Mutating an antibody Fv against a Catellatospora PIN domain protein

A glutamate sits on a helix amid leucines and valines, a negative charge in otherwise greasy surroundings. It lies at the center of the site on this target, a PIN domain-containing protein from Catellatospora, and the binder is an antibody Fv.

Target sequence: MNIHVVLDSSALAAYARLDSLAVGELITVVAENGGTVGVPAPVFADTYRVVDGDERKRLTRLLTDDLYTLILPMLADDLLDVAELSLRLPLPLAHAVTQTRRHGASLATFEPGTVRADLDDYDVLSLN

Starting Fv: VH: EVQLVESGGGLVQPGRSLRLSCAASGFTSRRLVIHWARQVPGKGLEWVSGIFDDEDLTEYADSVKGRFAMSRDNAKNSLYLEMNSLRTEDTALYYCAKKHLEIDKKFVLAMDVWGQGTTVTVSS VL: DIQMTQSPSSLSASVGDRVTITCRASQSIKINVSWYQQKPGKAPKLLINSNGNLQSGVPPWFSGSGSGTDFTLTISSLQPEDFATYYCQQSVETLGTFGQGTKVEIK

Predicted complex (target, then binder):
Amino acid sequence: MNIHVVLDSSALAAYARLDSLAVGELITVVAENGGTVGVPAPVFADTYRVVDGDERKRLTRLLTDDLYTLILPMLADDLLDVAELSLRLPLPLAHAVTQTRRHGASLATFEPGTVRADLDDYDVLSLN
Amino acid sequence: EVQLVESGGGLVQPGRSLRLSCAASGFTSRRLVIHWARQVPGKGLEWVSGIFDDEDLTEYADSVKGRFAMSRDNAKNSLYLEMNSLRTEDTALYYCAKKHLEIDKKFVLAMDVWGQGTTVTVSS
Amino acid sequence: DIQMTQSPSSLSASVGDRVTITCRASQSIKINVSWYQQKPGKAPKLLINSNGNLQSGVPPWFSGSGSGTDFTLTISSLQPEDFATYYCQQSVETLGTFGQGTKVEIK
Repeated sequence: MNIHVVLDSSALAAYARLDSLAVGELITVVAENGGTVGVPAPVFADTYRVVDGDERKRLTRLLTDDLYTLILPMLADDLLDVAELSLRLPLPLAHAVTQTRRHGASLATFEPGTVRADLDDYDVLSLN
Repeated sequence: EVQLVESGGGLVQPGRSLRLSCAASGFTSRRLVIHWARQVPGKGLEWVSGIFDDEDLTEYADSVKGRFAMSRDNAKNSLYLEMNSLRTEDTALYYCAKKHLEIDKKFVLAMDVWGQGTTVTVSS
Repeated sequence: DIQMTQSPSSLSASVGDRVTITCRASQSIKINVSWYQQKPGKAPKLLINSNGNLQSGVPPWFSGSGSGTDFTLTISSLQPEDFATYYCQQSVETLGTFGQGTKVEIK
């Protein structure tokens, strides 16, 4: 079961940089409730590009050591939805919004204003 | 059953130090974020500090930054709040608390798990 | 640094009364407010999460509303067990601040 929360790049970067307790706390609490946090593959790649050093090691742990997170692939079934959103949104965020919708999940973000047109307030978990 | 139990409160003079403990049990996650909050007599609740397991990441309210320090003993599932340079305004009932996720209404985090509190009195 | 201001600081009411408590944030927090109940000698109990979501086991006569900077907790028909102090908390910041509290007393 199943993806209950999807991270965008702002959330994943904060996790990697240890900028806030918020994302680590979210991952642990979702796991306690039998859920999984999804990390969209483009979000992972985007974040890896912009962080460095020990921050990248923290991201790499999500691939191997963390049974509470799952990397979400970009699949053919999602392509039109992602493509349409990517006309207005960066590709990583377009995929994250698509995954949020597909899983009936919440999008966790420090930048909730960026998705106001694309998700209901109920589907956005503000980490601010 | 999830439980938090505070200890270590007492009477202490201004300028002195005190260490509070929070014992945690009944949690299934090996990674835990615990917060301290305090309640001043006749006033409201105030967040004090928080700690994320394994990363030694701590955050503090401005009113205590530089004077208070958190640490964790993961082997015992215990957390400590070292309170230094205590002031009379630090007099309060101190709680450790944890956020919980309510699933029925999407994933909303709020502090839902609280200990019973331990009293700190800073007075001459 | 987001400040939460509650009003009133106290009120007196009778069983069956409709009680309204307000909370104002110093800047917009959209729907990110939580409400807590605290009885003497007890830890705070979470009643309502963001967007008026009642927690499991909370009686249906509690409701929350508002958005932006102004939020309201309503007790539609006050019961004897509802005499307590109520707090709002902003949840925009991970480590949000609380209002100063509203004490609901028996008239």

All structures and effects here come from computational prediction, and none has been confirmed by experiment. Binder residues carry H: for heavy chain or L: for light chain, and target residues have no prefix. Numbering runs sequentially along each chain and follows no antibody scheme.

At the start, that glutamate, Glu25, is held by H:His35 and H:Lys99. CDR-H2 covers Leu18 and Leu21, CDR-H3 lies across Val29 and Val30, and CDR-L3 meets the target's C-terminus. Each round is compared with the parent sequence, meaning the best design up to that point.

Round 1. The predicted interaction between the target and the H:L57M/H:K99N/L:T94Q variant suffers badly. No reliable pose emerges, so only the old contacts can guide us. H:Leu57 rests on Leu18 and Leu21, H:Lys99 forms a salt bridge with Glu25, and L:Thr94 hydrogen-bonds to the Leu127 backbone. Asparagine cannot supply lysine's charge, which makes it a plausible culprit, though all three sites change together.

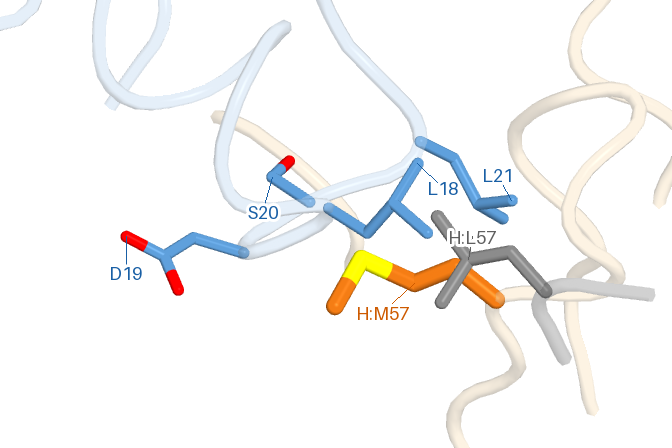
H:L57M laid onto the parent's pose near Leu18 and Leu21, with the old side chain gray, the new one orange and target residues blue. Here and below, any dashes link polar atoms that lie close in one sampled model; the discussion ignores those that don't recur across predictions.

Round 2. Modeling suggests that, upon H:F52I, the binder retains its affinity for the target. In CDR-H2, phenylalanine lies against Gly24, where the lack of a side chain exposes the helix. Isoleucine keeps that contact and adds Leu21, while the H:Arg31 hydrogen bond to Tyr15 disappears. An aromatic ring seems dispensable here. With no clear gain, the parent sequence stays.

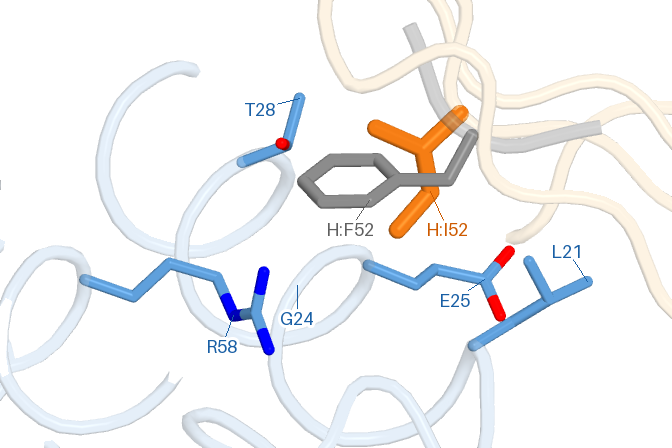
H:F52I beside Leu21, Gly24 and Thr28.

Round 3. For the binder in complex with the target, H:R31K/H:L32F/L:V92Y is predicted to enhance affinity. In CDR-H1, H:Arg31 bonds to Tyr15 but sits near the like-charged Arg61, whereas lysine pairs with Asp65. H:Phe32 only grazes the target, as leucine does, and L:Tyr92 inherits valine's contact with Asn128. Trading repulsion for a salt bridge is a likely explanation, though it is not tested alone. All three mutations are carried forward.

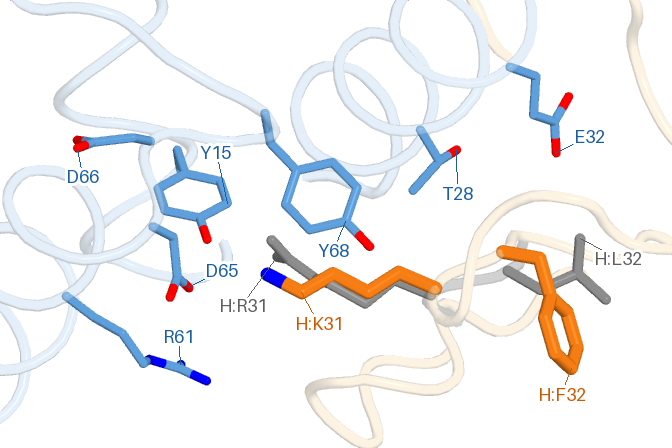
H:R31K and H:L32F with Tyr15, Thr28, Arg61 and Asp65.

Round 4. The modeled interaction with the target benefits from H:F107L. This CDR-H3 phenylalanine merely brushes Leu125 in the parent sequence, while leucine settles against His4 and Val5 near the target's N-terminus. Backbone hydrogen bonds to Leu21 and Leu127 also return, although L:Tyr92 leaves Asn128. The smaller, branched side chain probably fits this recess better than a flat ring. The mutation is kept.

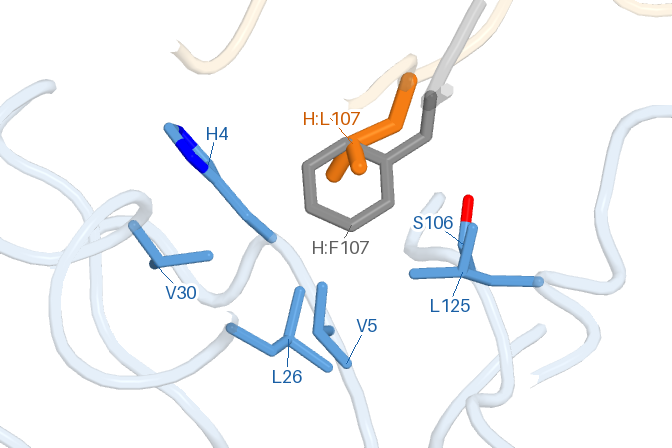
H:F107L among His4, Val5, Ser106 and Leu125.

Round 5. Upon H:L57I, the binder's predicted affinity holds steady. Both isomers cover Leu18 and Leu21, so this hydrophobic patch appears indifferent to where the side chain branches. Nearby, H:Phe52 picks up Thr28 and H:Glu55 lets go of Leu18. Leucine remains in the parent sequence.

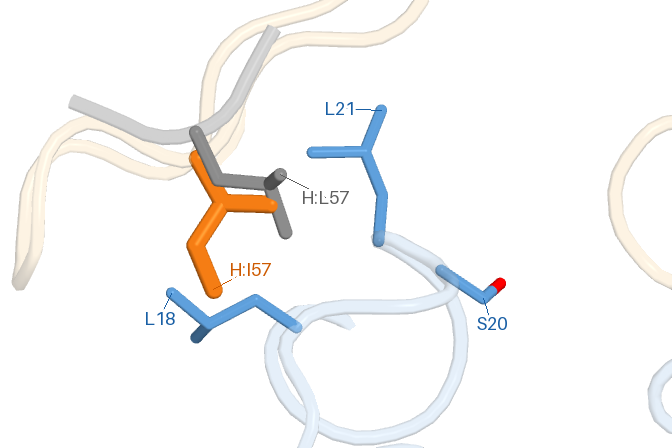
H:L57I against Leu18 and Leu21.

Round 6. H:S29Y is an affinity-neutral change in the modeled complex. Serine in CDR-H1 hardly reaches Tyr68, whereas tyrosine lies against Ala31, Glu32 and Tyr68 and hydrogen-bonds to the Ala31 backbone. The extra contacts do not explain the flat result, a reminder that touching more surface need not help. Serine stays.

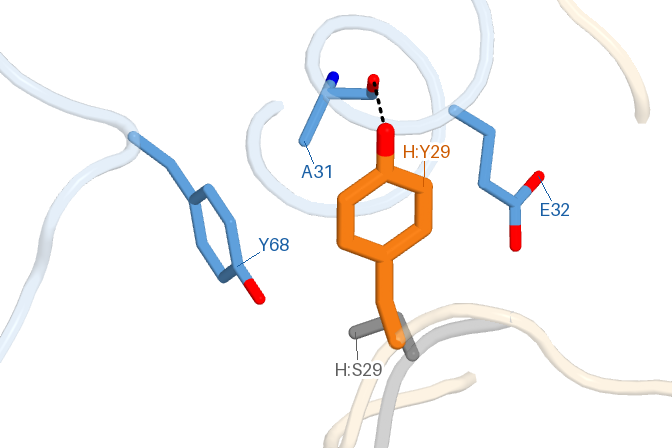
H:S29Y next to Ala31, Glu32 and Tyr68.

Round 7. The computed interaction between the target and the H:F52S/H:D54H/H:E55R variant suffers heavily. H:Glu55 forms salt bridges with Arg58 and Arg61, and arginine puts a positive charge beside that same pair. H:Ser52 gives up the packing on Gly24 that both phenylalanine and isoleucine provide. Position H:54 has no stable contact either way. Charge reversal is the obvious suspect, but lost hydrophobic bulk may share the blame.

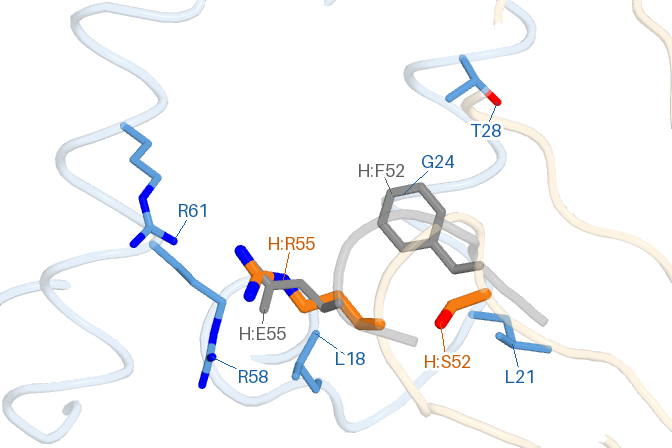
H:E55R and H:F52S with Leu21, Gly24, Arg58 and Arg61.

Round 8. Modeling suggests that, upon H:D53G/H:K99R/L:T94V, the binder keeps about the same affinity. H:Arg99 preserves the packing and salt bridge with Glu25, so either basic residue seems to serve. L:Val94 packs against Ala22 and Leu127 as threonine does, with a main-chain hydrogen bond to Asn128 replacing the bond to Leu127. Position H:53 makes no lasting contact before or after. None of the three is adopted.

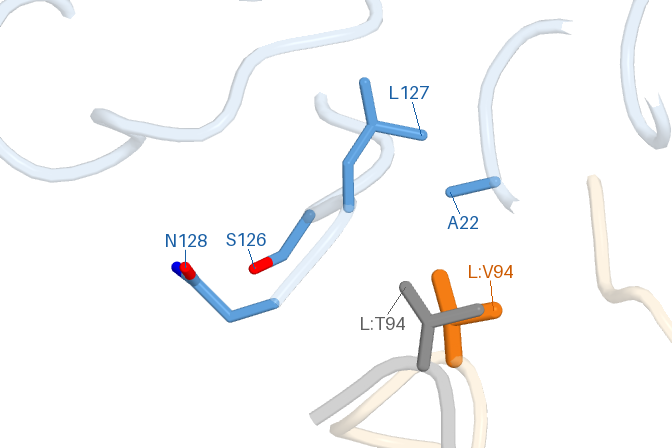
L:T94V alongside Ala22, Leu127 and Asn128.

Round 9. For the bound complex, H:L109F is predicted to reduce affinity. Leucine in CDR-H3 sits on Leu26 and Val29, and phenylalanine keeps both and reaches Leu125. However, the salt bridge from H:Lys99 to Glu25 breaks, and H:Leu107 loses His4. The larger ring presumably shifts the loop, costing its neighbors more than it gains.

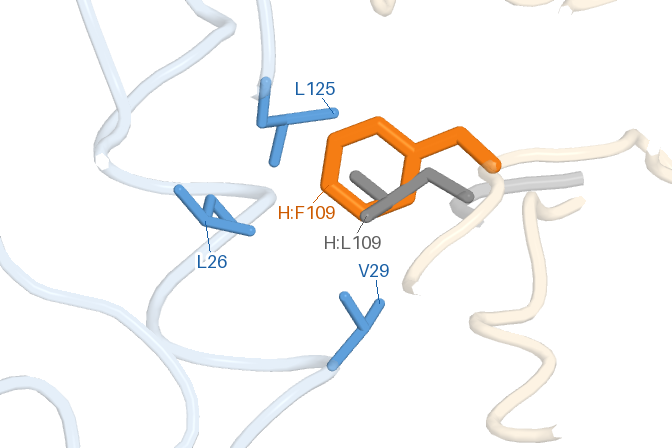
H:L109F facing Leu26, Val29 and Leu125.

Round 10. The predicted interaction with the target suffers severely in the H:K98F variant. Lysine at the base of CDR-H3 forms a salt bridge with Glu32. Phenylalanine packs against Val29 and Glu32 but cannot balance the charge. H:Thr28 gains hydrogen bonds to Glu32, while contacts with His4 and Leu127 are lost. This single mutation suggests that packing and neutral donors are poor substitutes for the ion pair.

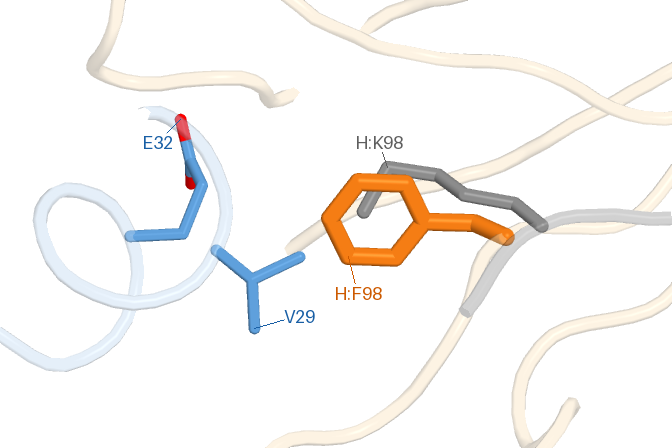
H:K98F beside Val29 and Glu32.

Round 11. Upon H:F32Y/H:K99G/H:L107F, the binder loses a great deal of predicted affinity, and the model finds no dependable pose. Glycine removes the salt bridge partner of Glu25 and probably loosens CDR-H3. H:L107F undoes the favorable mutation of round 4, while H:Phe32 has only a glancing contact with Thr28 to lose. The first two explanations are plausible, but cannot be separated.

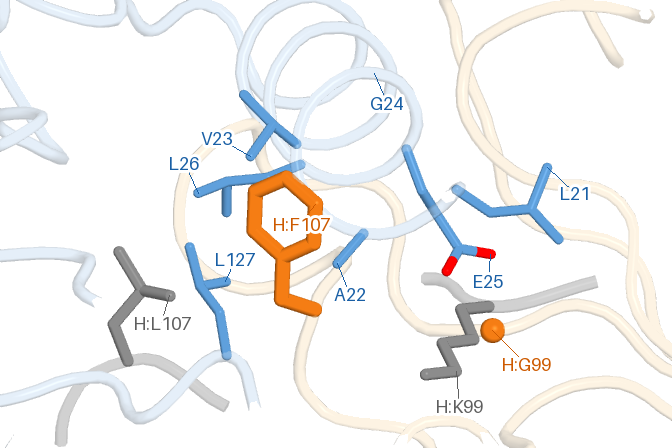
H:L107F and H:K99G laid onto the parent's pose, with Glu25, Leu26 and Leu127.

Round 12. H:R30Y/H:K99P/H:L107Y is a strongly affinity-reducing change in the prediction, again without a trustworthy pose. Proline removes the charge facing Glu25 and constrains the backbone, and tyrosine puts a ring where leucine fits against His4 and Val5. H:Arg30 only skims Tyr68 to begin with. Three variants lacking a positive charge at H:99 have now fared this way, although each carries other mutations.

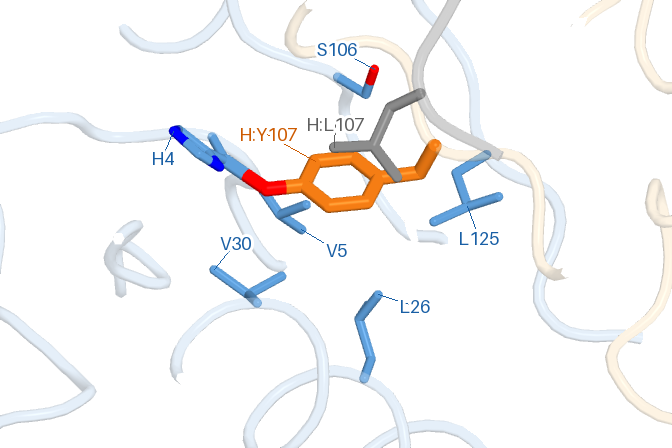
H:L107Y near His4, Val5 and Leu125.

Round 13. The modeled interaction between the target and the H:K106R/L:I31D/L:T94V variant benefits. H:Arg106 keeps lysine's packing on Tyr122 and its hydrogen bond to the Asp121 backbone, and adds one to the Val124 backbone, as suits a group with several donors. In CDR-L1, L:Asp31 hydrogen-bonds to Tyr122, where isoleucine has no stable contact. L:Val94 packs against Leu125 and Leu127 and pairs its main chain with Ser126 and Asn128. That valine also appears in the neutral round 8, so the gain may depend on the combination. All three enter the parent sequence.

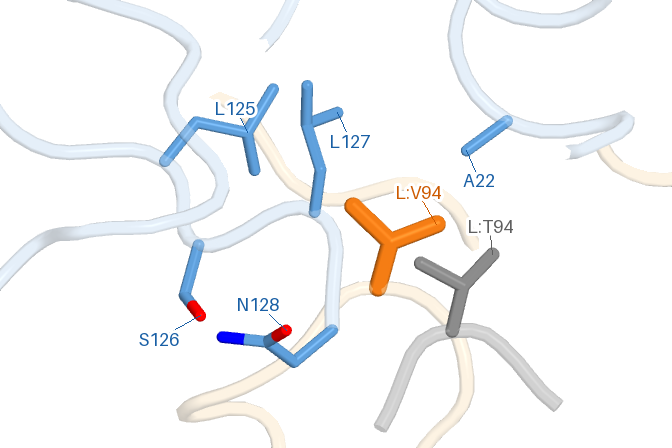
L:T94V along Leu125, Ser126, Leu127 and Asn128.

Round 14. Modeling suggests that, upon H:G50H/H:L101M/H:R106D, the binder loses much of its affinity. No credible pose is available. Aspartate cannot donate arginine's hydrogen bonds and would bring a negative charge near Asp121. Histidine adds bulk where glycine just reaches Leu21, and methionine replaces a leucine seated on Val29, Val30 and Asn33. Any of these could contribute.

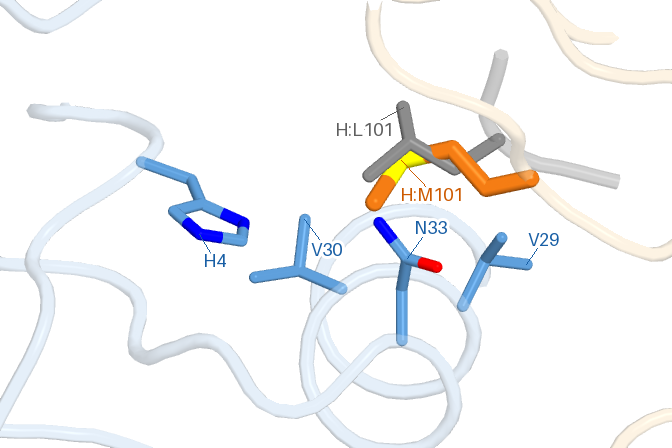
H:L101M with Val29, Val30 and Asn33.

Round 15. In the modeled complex, H:L101N/H:L109I/L:S50G sharply reduces affinity. H:Asn101 keeps the backbone hydrogen bond to Asn33 but loses leucine's packing, including that on Val29 and Val30. H:Ile109 holds Val29 but drops Glu25, and L:50 has no regular contact in either form. Farther off, H:Glu55 loses both salt bridges, with H:Asp54 taking over Arg58. A polar amide probably suits the valine patch poorly, though its effect is not isolated.

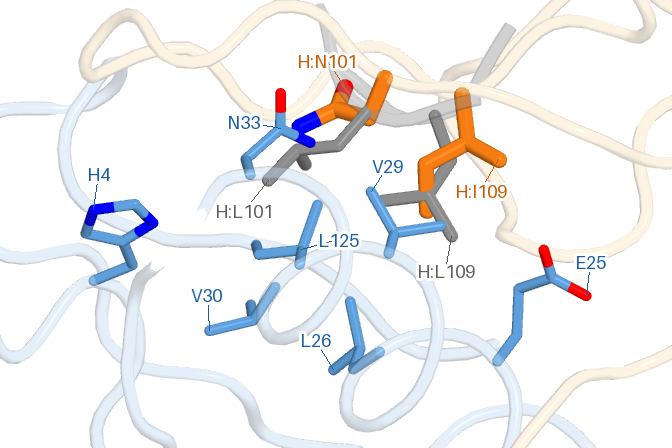
H:L101N and H:L109I across Glu25, Val29, Val30 and Asn33.

Round 16. The predicted interaction with the target is essentially unaffected by H:K105R. Lysine in CDR-H3 scarcely meets Tyr122, while arginine packs against it and forms a hydrogen bond. Meanwhile, H:Arg106 loses its bond to the Asp121 backbone, so the neighboring arginines may simply trade one contact for another. Lysine is retained.

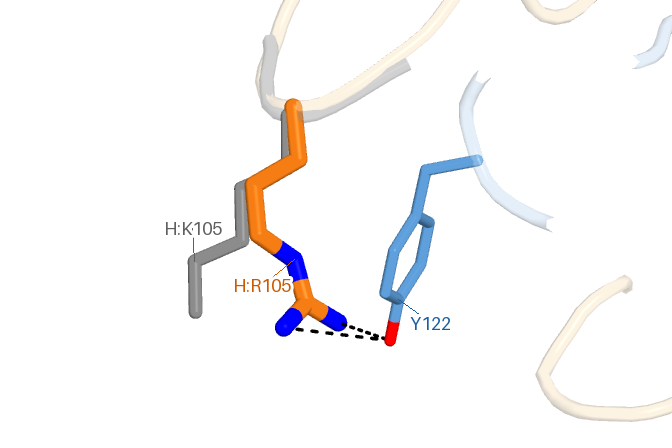
H:K105R next to Tyr122.

Round 17. Upon H:E59S, the binder is expected to retain its affinity. Glutamate in CDR-H2 touches Leu21 and hydrogen-bonds to its backbone, and the shorter serine keeps only the packing. That bond seems to count for little, consistent with its disappearance in the improved variant of round 3. The parent sequence is unchanged.

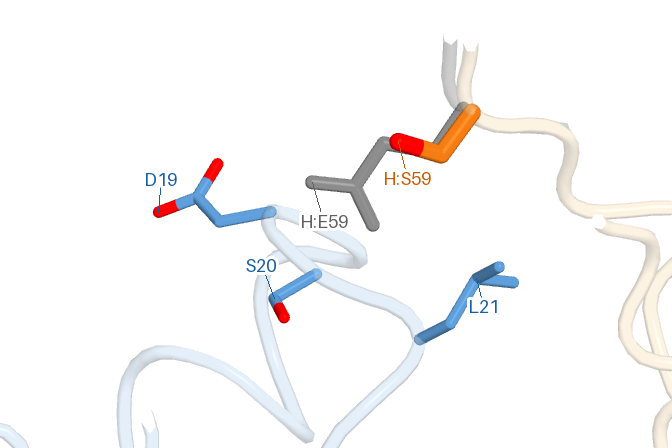
H:E59S near Asp19, Ser20 and Leu21.

The best design overall comes from round 13 and carries H:R31K/H:L32F/H:K106R/H:F107L/L:I31D/L:V92Y/L:T94V. Its predicted binding is far better than that of the starting Fv, and its interface is modeled with confidence.

Final Fv: VH: EVQLVESGGGLVQPGRSLRLSCAASGFTSRKFVIHWARQVPGKGLEWVSGIFDDEDLTEYADSVKGRFAMSRDNAKNSLYLEMNSLRTEDTALYYCAKKHLEIDKRLVLAMDVWGQGTTVTVSS VL: DIQMTQSPSSLSASVGDRVTITCRASQSIKDNVSWYQQKPGKAPKLLINSNGNLQSGVPPWFSGSGSGTDFTLTISSLQPEDFATYYCQQSYEVLGTFGQGTKVEIK

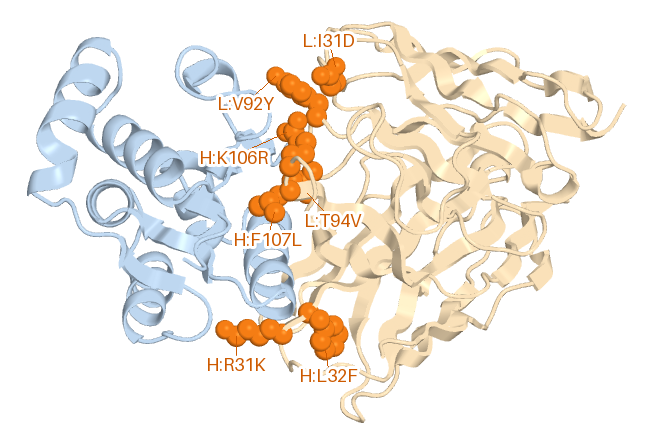
The whole final complex, with the target pale blue, the binder pale orange and side chains that differ from the start as orange spheres.

So what does this target want from a binder? The predictions favor matched charges around a hydrophobic core. Glu32 calls for lysine at H:98, the clearest case because it is tested alone. Glu25 appears to need lysine or arginine at H:99, supported by H:His35. Evidence from combined mutations also favors glutamate at H:55 for Arg58 and Arg61, and lysine at H:31 for Asp65.

For the core, the predictions favor leucine at H:107 near His4, at H:109 over Val29 and probably at H:101 over Val29 and Val30. CDR-H2 is more forgiving, accepting isoleucine at H:52 or H:57. Along the target's C-terminal stretch, the favored set is arginine at H:106 for the exposed backbone, aspartate at L:31 for Tyr122, and valine at L:94 against Leu125 and Leu127.

The models argue against removing the charges at H:98 and H:99, placing a positive charge at H:55, or putting aromatic rings at H:107 and H:109. Extra contacts at H:29 and H:105 bring no predicted gain, so judge each new contact together with what it displaces.